# Antibody Fv variants against an Agaricomycetes BolA-like protein

The binder covers two adjoining surfaces of a BolA-like protein from Agaricomycetes. Its heavy chain lies mainly against the target's strands, while its light chain meets the start of a helix bearing hydrophobic residues and lysines.

Target: MLALRRLFPATARSFSTTAQRRSAPAAKASPSPPVLSEGEQIIHDKLAAKFSPSQLLVQDVSGGCGTFYAITISSNAFKGLPIVKQHKLVTETLKSDIEGFHGLQIKTIAT

Starting Fv: VH: EVQLVQSGAEVKKPGASVKVSCKASGYSSSGLDIHWVRQAPGQGLEWIGYILRHLGLPTYARKFQGRVTMTADTSTSTVYMELSSLRSEDTAVYYCARTSFSFSPGFAYWGQGTLVTVSS VL: DVQVTQSPSSLSASVGDRVTITCRSSQSLSDDDDKNSLSWYLHKPGKAPQLLIYEVSNRASGVPDRFSGSGSGTDFTLTISSLQPEDFATYYCQQYHDFPTTFGQGTKVEIK

Here is the predicted structure of the unmutated complex.
């Protein structure tokens, strides 16, 4: 009974389309999708390639130091797995990156 | 050295709510998940849920869904657990706890506990 | 939900005794790499629980080597090789294989 699946079904399905569009082309000021740092982009691309997620958010929460990340990921790859296995799939994918991390928050959502 | 310091004991009537705080301090204390566990008198330990502090995303045990709310204030390194519609069986010591590393096994750090008494 | 059940519920022992506590899970706690998601805690009245063992057999920082854990699948054991005065407490196993993470009902170790 993973409440995670029920929390994000619709949001997960629409996110990638919105995130892929990036900021409005005419506006310079106003809110636009955040640009991923190099570290965030590396992690994002690895997880996107591995899990084909319907939702993927990667955020450096170490103040830009690249040593602590928060990750939200929705994927069909997590269906039927206990939570420890879902998290392990993510950490195994990031195995070489984690060696330099001070922390990692992971929310997995089975879709 | 990681320390988790909780708010003081509370006495509540049935139907009320209680909000317990847990402040993390010490080196590398920010950024890790905070779990809540309770122990009713004469009973074992019971997990309530946890919150991803930076994402502000809680996960609750089904038993508490609809009655518990967890929030985080990262600027003060404090998390809160609010339990509503209190009943006498909610009388317990409430602990916050965390692991030593994100997704690492076992709660290595615990708060001192907060006694919540629900009585008529 | 995954349930864990401890045995015995209580025991009486003397300083120096070898103590064994078992924990049985309603489902296997094994993953693909033969790791098992089970921890052990010590709890004294008026104090917070203290992590003793994680992932079946790894001692937490500062835990004496008289505490050891073993097992796999559904059956797990905590052993105290030579009981000390500070070891009289209640012991809990915990599975963290799936949510909700759950604890055993506890085993109270008392002075004989």
């Amino acid at each position: 009974m993973l409440a995670l699946r029920r929390l994000f079904p619709a949001t997960a399905r629409s996110f990638s389309t919105t995130a892929q569009r990036r900021s409005a082309p005419a506006a310079k000021a106003s809110p636009s999708p955040p640009v991923l740092s190099e570290g965030e982009q590396i992690i994002h691309d690895k997880l996107a390639a591995k899990f084909s997620p319907s939702q993927l958010l990667v955020q450096d929460v170490s103040g830009g130091c690249g040593t602590f990340y928060a990750i939200t990921i929705s994927s069909n790859a997590f269906k039927g797995l206990p939570i420890v296995k879902q998290h392990k799939l993510v950490t195994e994918t990031l195995k070489s990156d984690i060696e330099g991390f001070h922390g990692l928050q992971i929310k997995t959502i089975a879709t | 050295e990681v320390q988790l310091v909780q708010s003081g004991a509370e006495v509540k009537k049935p139907g009320a709510s209680v909000k317990v705080s847990c402040k993390a301090s010490g080196y590398s204390s920010s950024g890790l998940d905070i779990h809540w566990v309770r122990q009713a008198p004469g009973q074992g330990l019971e997990w309530i849920g946890y919150i991803l502090r930076h994402l502000g995303l809680p996960t609750y045990a089904r038993k508490f869904q609809g009655r518990v709310t967890m929030t985080a204030d990262t600027s003060t390194s404090t998390v809160y657990m609010e339990l509503s519609s209190l009943r006498s069986e909610d009388t317990a010591v409430y602990y916050c706890a965390r692991t030593s590393f994100s997704f690492s096994p076992g709660f290595a750090y615990w708060g001192q506990g907060t006694l919540v008494t629900v009585s008529s | 939900d995954v349930q864990v059940t401890q045995s015995p519920s209580s025991l009486s022992a003397s300083v120096g005794d070898r103590v064994t506590i078992t924990c049985r899970s309603s489902q296997s706690l094994s993953d693909d790499d033969d790791k098992n998601s089970l921890s052990w805690y010590l709890h004294k009245p008026g104090k917070a629980p203290q992590l003793l063992i994680y992932e079946v057999s790894n001692r937490a920082s500062g835990v004496p080597d008289r505490f050891s854990g073993s097992g796999s699948g559904t059956d797990f054991t905590l052993t105290i090789s030579s009981l000390q005065p500070e070891d009289f407490a209640t012991y809990y196993c915990q599975q963290y294989h799936d949510f909700p993470t759950t604890f055993g009902q506890g085993t109270k170790v008392e002075i004989k």

All structures and binding effects here are computed, and none has been measured. Numbering is sequential along each chain. Binder residues are labelled heavy or light, and unlabelled residues belong to the target.

## 1. Heavy L52F and L55I, light D33Y

In the starting design, heavy Leu52 rests against Gln105 and Lys107, and heavy Leu55 against Ala70. Light Asp33 forms a salt bridge with Lys88, close to the like-charged Glu92. With all three replaced, computed binding goes down sharply. No reliable pose emerges, so crowding at the strands and loss of the charge pair are only possible causes.

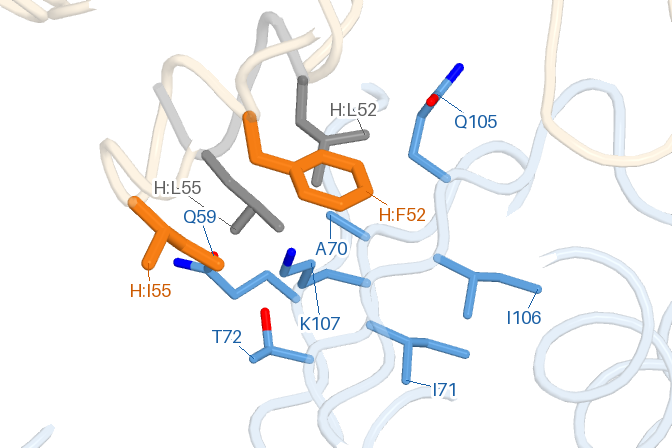
Heavy L52F and L55I near Ala70, Gln105 and Lys107, with old side chains gray, new ones orange and target residues blue. The close-ups each come from a single predicted structure, whose polar contacts are dashed; the discussion ignores those that don't recur across predictions.

## 2. Light Y96N

Light Tyr96 only grazes Val84. Asparagine here is predicted to be strongly deleterious, and the starting design is retained. The complex cannot be modelled confidently. So marginal a contact does not explain the loss, though a polar amide may disturb the loop or suit its hydrophobic surroundings poorly.

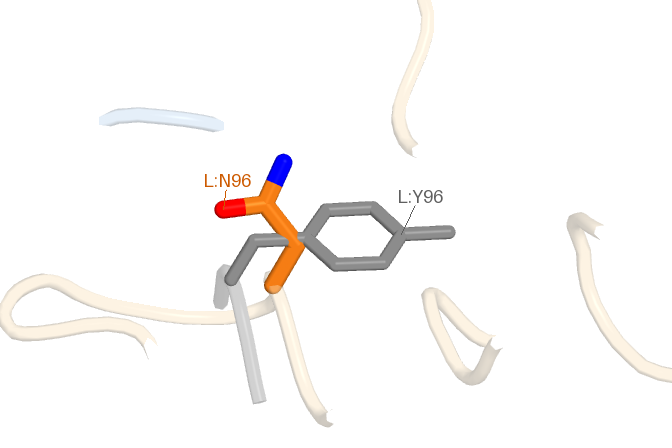
Light Y96N, with no target residue near enough to draw.

## 3. Light H97Y

Light His97 lies against Pro82 and Val84 and shares a backbone hydrogen bond with Val84. Tyrosine is predicted to boost binding and is carried forward. It keeps these contacts, reaches Lys85 and adds a backbone hydrogen bond with Ile83. The larger ring probably covers the start of the helix more fully.

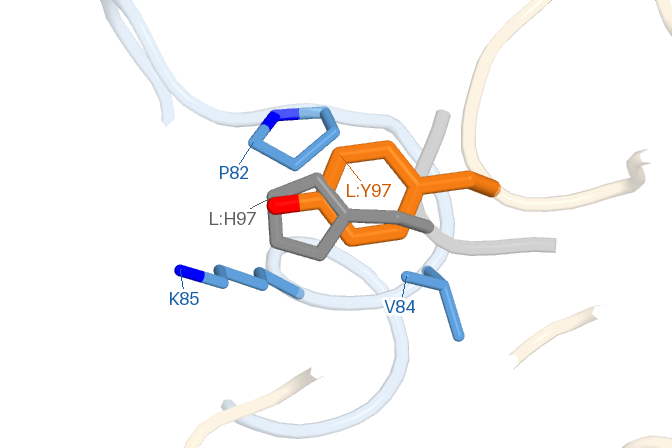
Light H97Y beside Pro82, Val84 and Lys85.

## 4. Heavy L55I

This candidate changes only heavy Leu55, which contacts Ala70. The substitution is predicted to be neutral and is not kept. In a shifted pose, isoleucine just brushes Thr72, while heavy Leu57 loses its packing with Thr72 and heavy Phe103 with Leu104. These losses leave the result unexplained, although the similar size and hydrophobicity of the two side chains may matter.

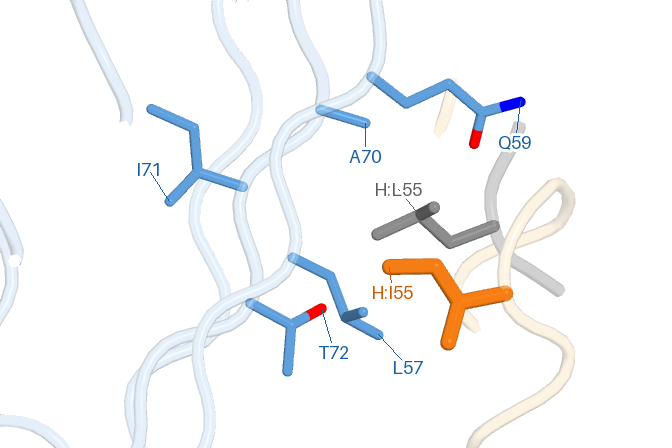
Heavy L55I near Ala70, Ile71 and Thr72.

## 5. Heavy F101R, light S37F and F99E

Heavy Phe101 contacts His102, light Ser37 skims Val84, and light Phe99 sits against Ile83. The combination is predicted to be beneficial and becomes the best design so far.

Light Phe37 now presses against Val84, light Glu99 still meets Ile83, and heavy Arg101 has no stable target contact. The pose shifts, removing the packing of light Asp33 with Lys88 and light Tyr97 with Lys85. Better burial of Val84 is a plausible reason for the gain, but no substitution is isolated.

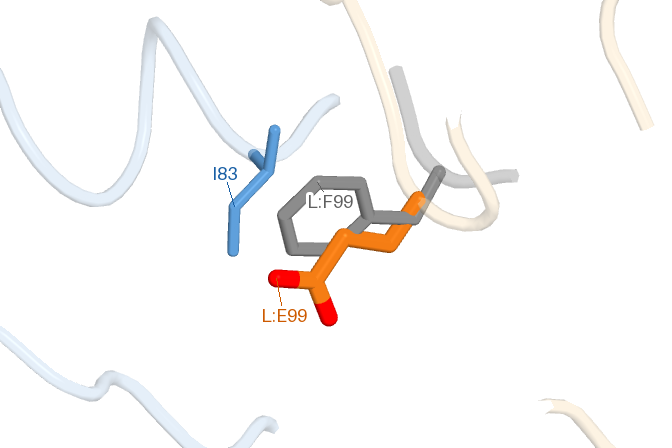
Light F99E beside Ile83.

## 6. Heavy R53Y and G56R, light Y96A and E99I

Heavy Arg53 and heavy Gly56 make no lasting target contact. Light Tyr96 grazes Ile83 and Val84, and light Glu99 rests on Ile83. Computed binding goes up, and all four substitutions are carried forward.

Light Ile99 packs against Ile83, light Ala96 brushes Val84, heavy Tyr53 brushes Gln105, and heavy Arg56 finds no steady partner. As the pose shifts, heavy His54 and heavy Leu55 gain backbone hydrogen bonds to Gln105. Heavy Leu57 meets Lys107, which loses its hydrogen bond with heavy Thr59. Isoleucine likely suits the nonpolar Ile83 better than glutamate does, although the individual effects cannot be separated.

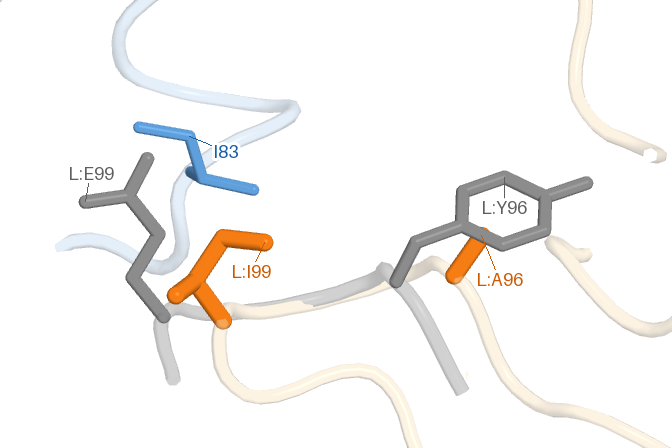
Light E99I and Y96A with Ile83.

## 7. Heavy L55H

Heavy Leu55 now contacts Ala70 and bonds to Gln105 through its backbone. Histidine is predicted to diminish binding greatly and is discarded.

The new residue nevertheless touches Ala70, Ile71 and Gln105, and hydrogen-bonds to Thr72 and the Ile71 backbone. In the shifted pose, heavy Thr59 regains Lys107, but heavy Phe103 loses His87. Since isoleucine is tolerated in candidate 4, this site may prefer an aliphatic side chain, with the new bonds failing to repay the burial of a polar ring.

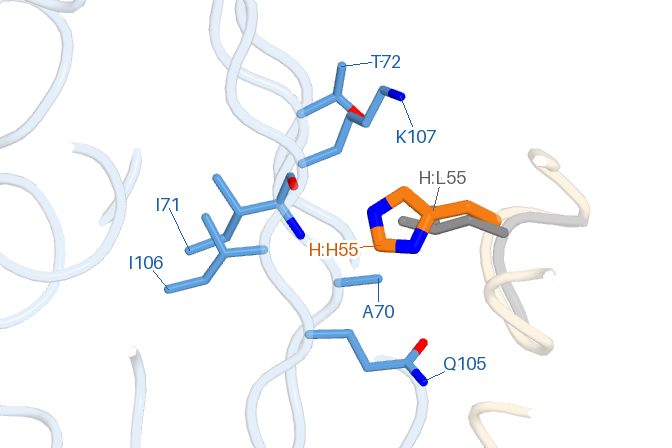
Heavy L55H near Ala70, Ile71, Thr72 and Gln105, with the old binder laid onto the new pose.

## 8. Heavy L32S and F103V, light Y97R

Heavy Leu32 skims Gln105, while heavy Phe103 nestles among His87, Thr91, Leu104 and Ile106. Light Tyr97 covers Pro82 and Val84. By the score, this candidate is far inferior to the best design so far.

The Fv adopts a different pose, in which neither new heavy residue holds a target contact and light Arg97 only grazes Ile83 and Gln86. Valine is probably too short to bridge helix and strand, and arginine may be repelled by nearby lysines.

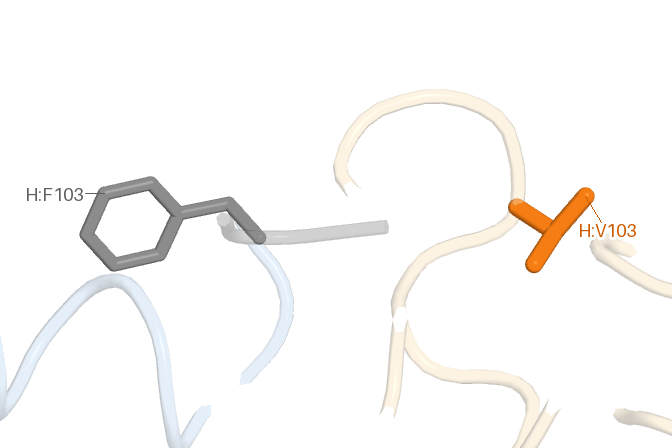
Heavy F103V, with the old binder laid onto the new pose and no target residue near enough to draw.

## 9. Heavy S30T, L52F and H54L, light F37S

Heavy Ser30 brushes Phe68, and heavy Leu52 contacts Gln105 and Lys107. Heavy His54 lies against Val61 and Phe68 while its backbone bonds to Gln105, and light Phe37 covers Val84. The set is predicted to be highly deleterious and is dropped.

In a different pose, heavy Phe52 keeps both partners, but heavy Leu54 retains only Val61. Heavy Thr30 has no stable contact, and light Ser37 scarcely reaches Val84. Thinner packing by both chains may account for the decline.

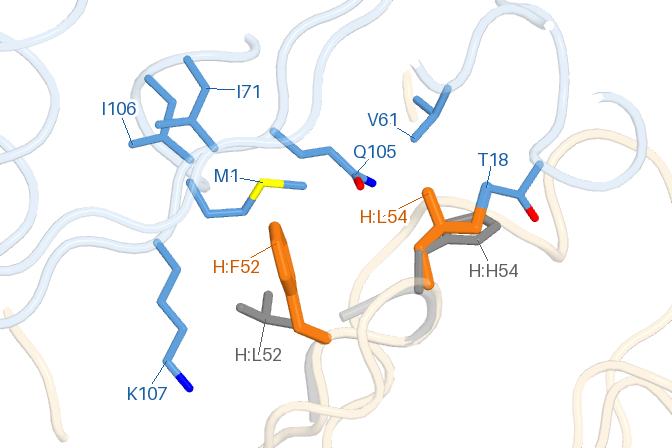
Heavy L52F and H54L near Val61, Gln105 and Lys107, with the old binder laid onto the new pose.

## 10. Heavy S29W, light Y97V, D98I and I99V

Heavy Ser29 has no steady partner. Light Tyr97, light Asp98 and light Ile99 together hold the stretch from Pro82 to Val84, with the aspartate hydrogen-bonded to the Ile83 backbone. Computed binding falls steeply, and nothing is kept. There is no dependable pose, but three consecutive β-branched residues might distort the loop, and isoleucine cannot form a side-chain hydrogen bond.

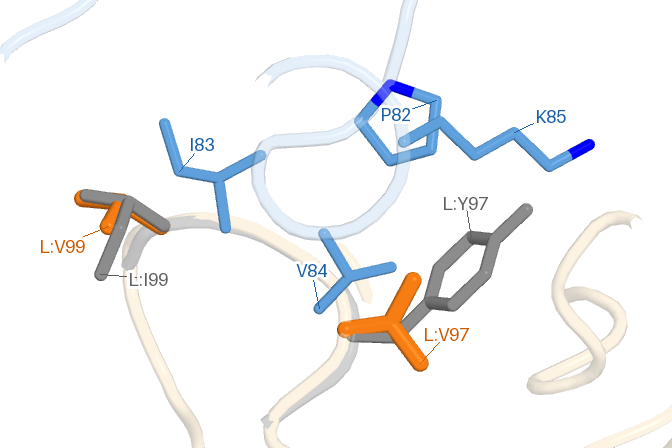
Light Y97V and I99V near Pro82, Ile83, Val84 and Lys85, with the variant laid onto the earlier pose.

## 11. Heavy H54L and A108S, light F37S and I99Y

Heavy His54 engages Val61, Phe68 and Gln105, whereas heavy Ala108 has no lasting target contact. Light Phe37 and light Ile99 cover Val84 and Ile83, respectively. These substitutions are predicted to diminish binding markedly and are set aside.

Light Tyr99 still meets Ile83, but heavy Leu54 holds only Val61. The shifted pose restores the bond from heavy Thr59 to Lys107, while light Ser37 merely skims Val84 and light Tyr97 no longer packs against it. Uncovering Val84 likely contributes to the loss.

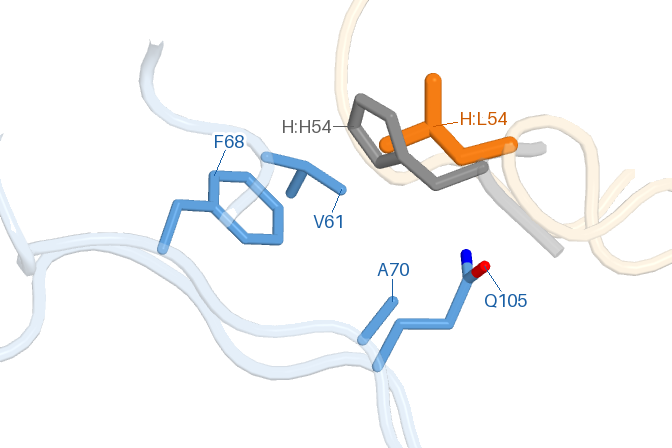
Heavy H54L among Val61, Phe68, Ala70 and Gln105.

## 12. Heavy H54L and R101F, light F37S

Heavy His54, on Val61 and Phe68, and light Phe37, on Val84, change here alongside heavy Arg101, which lacks a steady partner. The candidate is much inferior by the score and is not adopted.

Heavy Leu54 keeps both packing partners but lacks the backbone bond to Gln105. Heavy Phe101 and light Ser37 only graze His102 and Val84, respectively, and heavy Thr59 regains Lys107 as the pose shifts. Heavy H54L and light F37S also occur together in candidates 9 and 11, suggesting that at least one is costly.

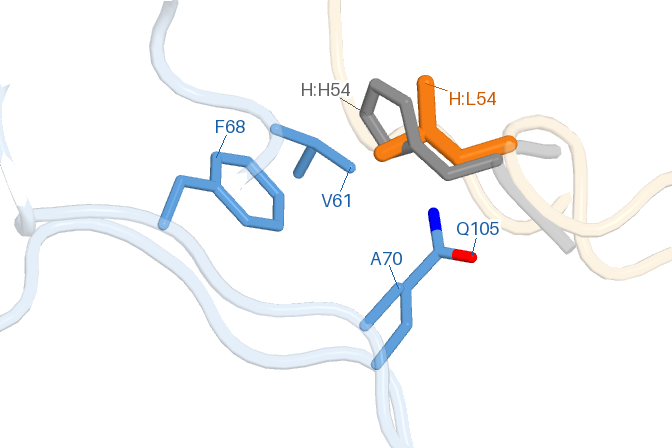
Heavy H54L with Val61, Phe68, Ala70 and Gln105.

## 13. Heavy S29Y and F103W, light D33Q

Heavy Ser29 makes no stable contact, heavy Phe103 sits between helix and strand, and light Asp33 pairs with Lys88. Replacing them is predicted to be severely deleterious, so the best design so far stands. No trustworthy pose is available. Tryptophan may be too bulky for the site, and glutamine gives up the salt bridge even if it eases repulsion from Glu92.

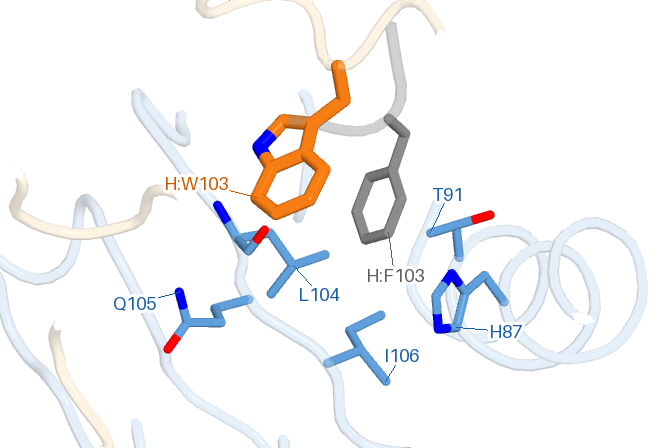
Heavy F103W near His87, Thr91, Leu104 and Ile106, with the variant laid onto the earlier pose.

## 14. Heavy L32V, light D31E and Y97L

Heavy Leu32 brushes Gln105, light Asp31 forms a salt bridge with Lys88, and light Tyr97 lies over Pro82 and Val84. Computed binding drops far below that of the best design so far. The pose is uncertain, but the longer acid may misalign the salt bridge, and leucine may cover less surface than the ring.

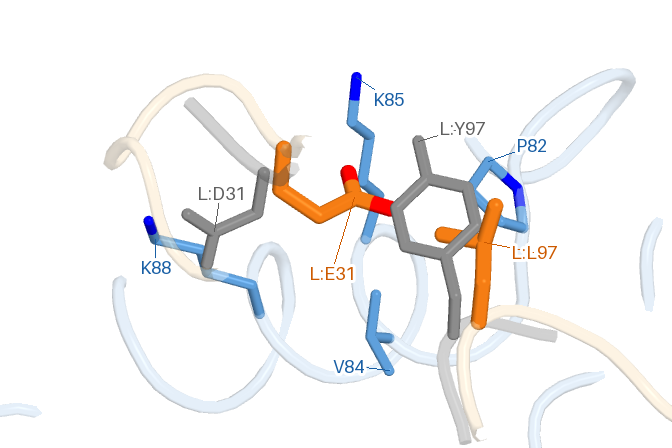
Light Y97L and D31E near Pro82, Val84, Lys85 and Lys88, with the variant laid onto the earlier pose.

## Overall result and target preferences

Candidate 6 is the best overall, with predicted binding far superior to that of the start. It carries heavy R53Y, G56R and F101R, and light S37F, Y96A, H97Y and F99I.

Final Fv: VH: EVQLVQSGAEVKKPGASVKVSCKASGYSSSGLDIHWVRQAPGQGLEWIGYILYHLRLPTYARKFQGRVTMTADTSTSTVYMELSSLRSEDTAVYYCARTSRSFSPGFAYWGQGTLVTVSS VL: DVQVTQSPSSLSASVGDRVTITCRSSQSLSDDDDKNFLSWYLHKPGKAPQLLIYEVSNRASGVPDRFSGSGSGTDFTLTISSLQPEDFATYYCQQAYDIPTTFGQGTKVEIK

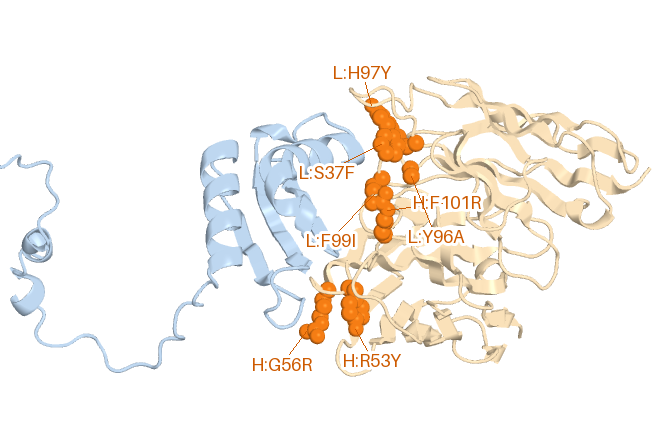
The final complex, with the target pale blue, the binder pale orange and side chains that differ from the start as orange spheres.

At the helix, the predictions favor hydrophobic cover for Pro82, Ile83 and Val84, supplied by light Tyr97, light Ile99 and light Phe37. Only the tyrosine's benefit is shown in isolation. Acidic residues complete this patch: light Asp98 bonds to the Ile83 backbone, light Asp31 and light Asp33 pair with Lys88, and light Asp32 pairs with Lys85.

Along the strands, the favored arrangement has aliphatic side chains at heavy 52, 55 and 57, histidine at heavy 54, and hydrogen bonds to Gln105 and the Leu104 backbone. Heavy Phe103 bridges the two surfaces.

The predictions disfavor histidine at heavy 55 and asparagine at light 96. Combined substitutions also argue, less directly, against resizing heavy Phe103, removing the rings at heavy 54, light 37 or light 97, or altering the aspartates that face Lys88.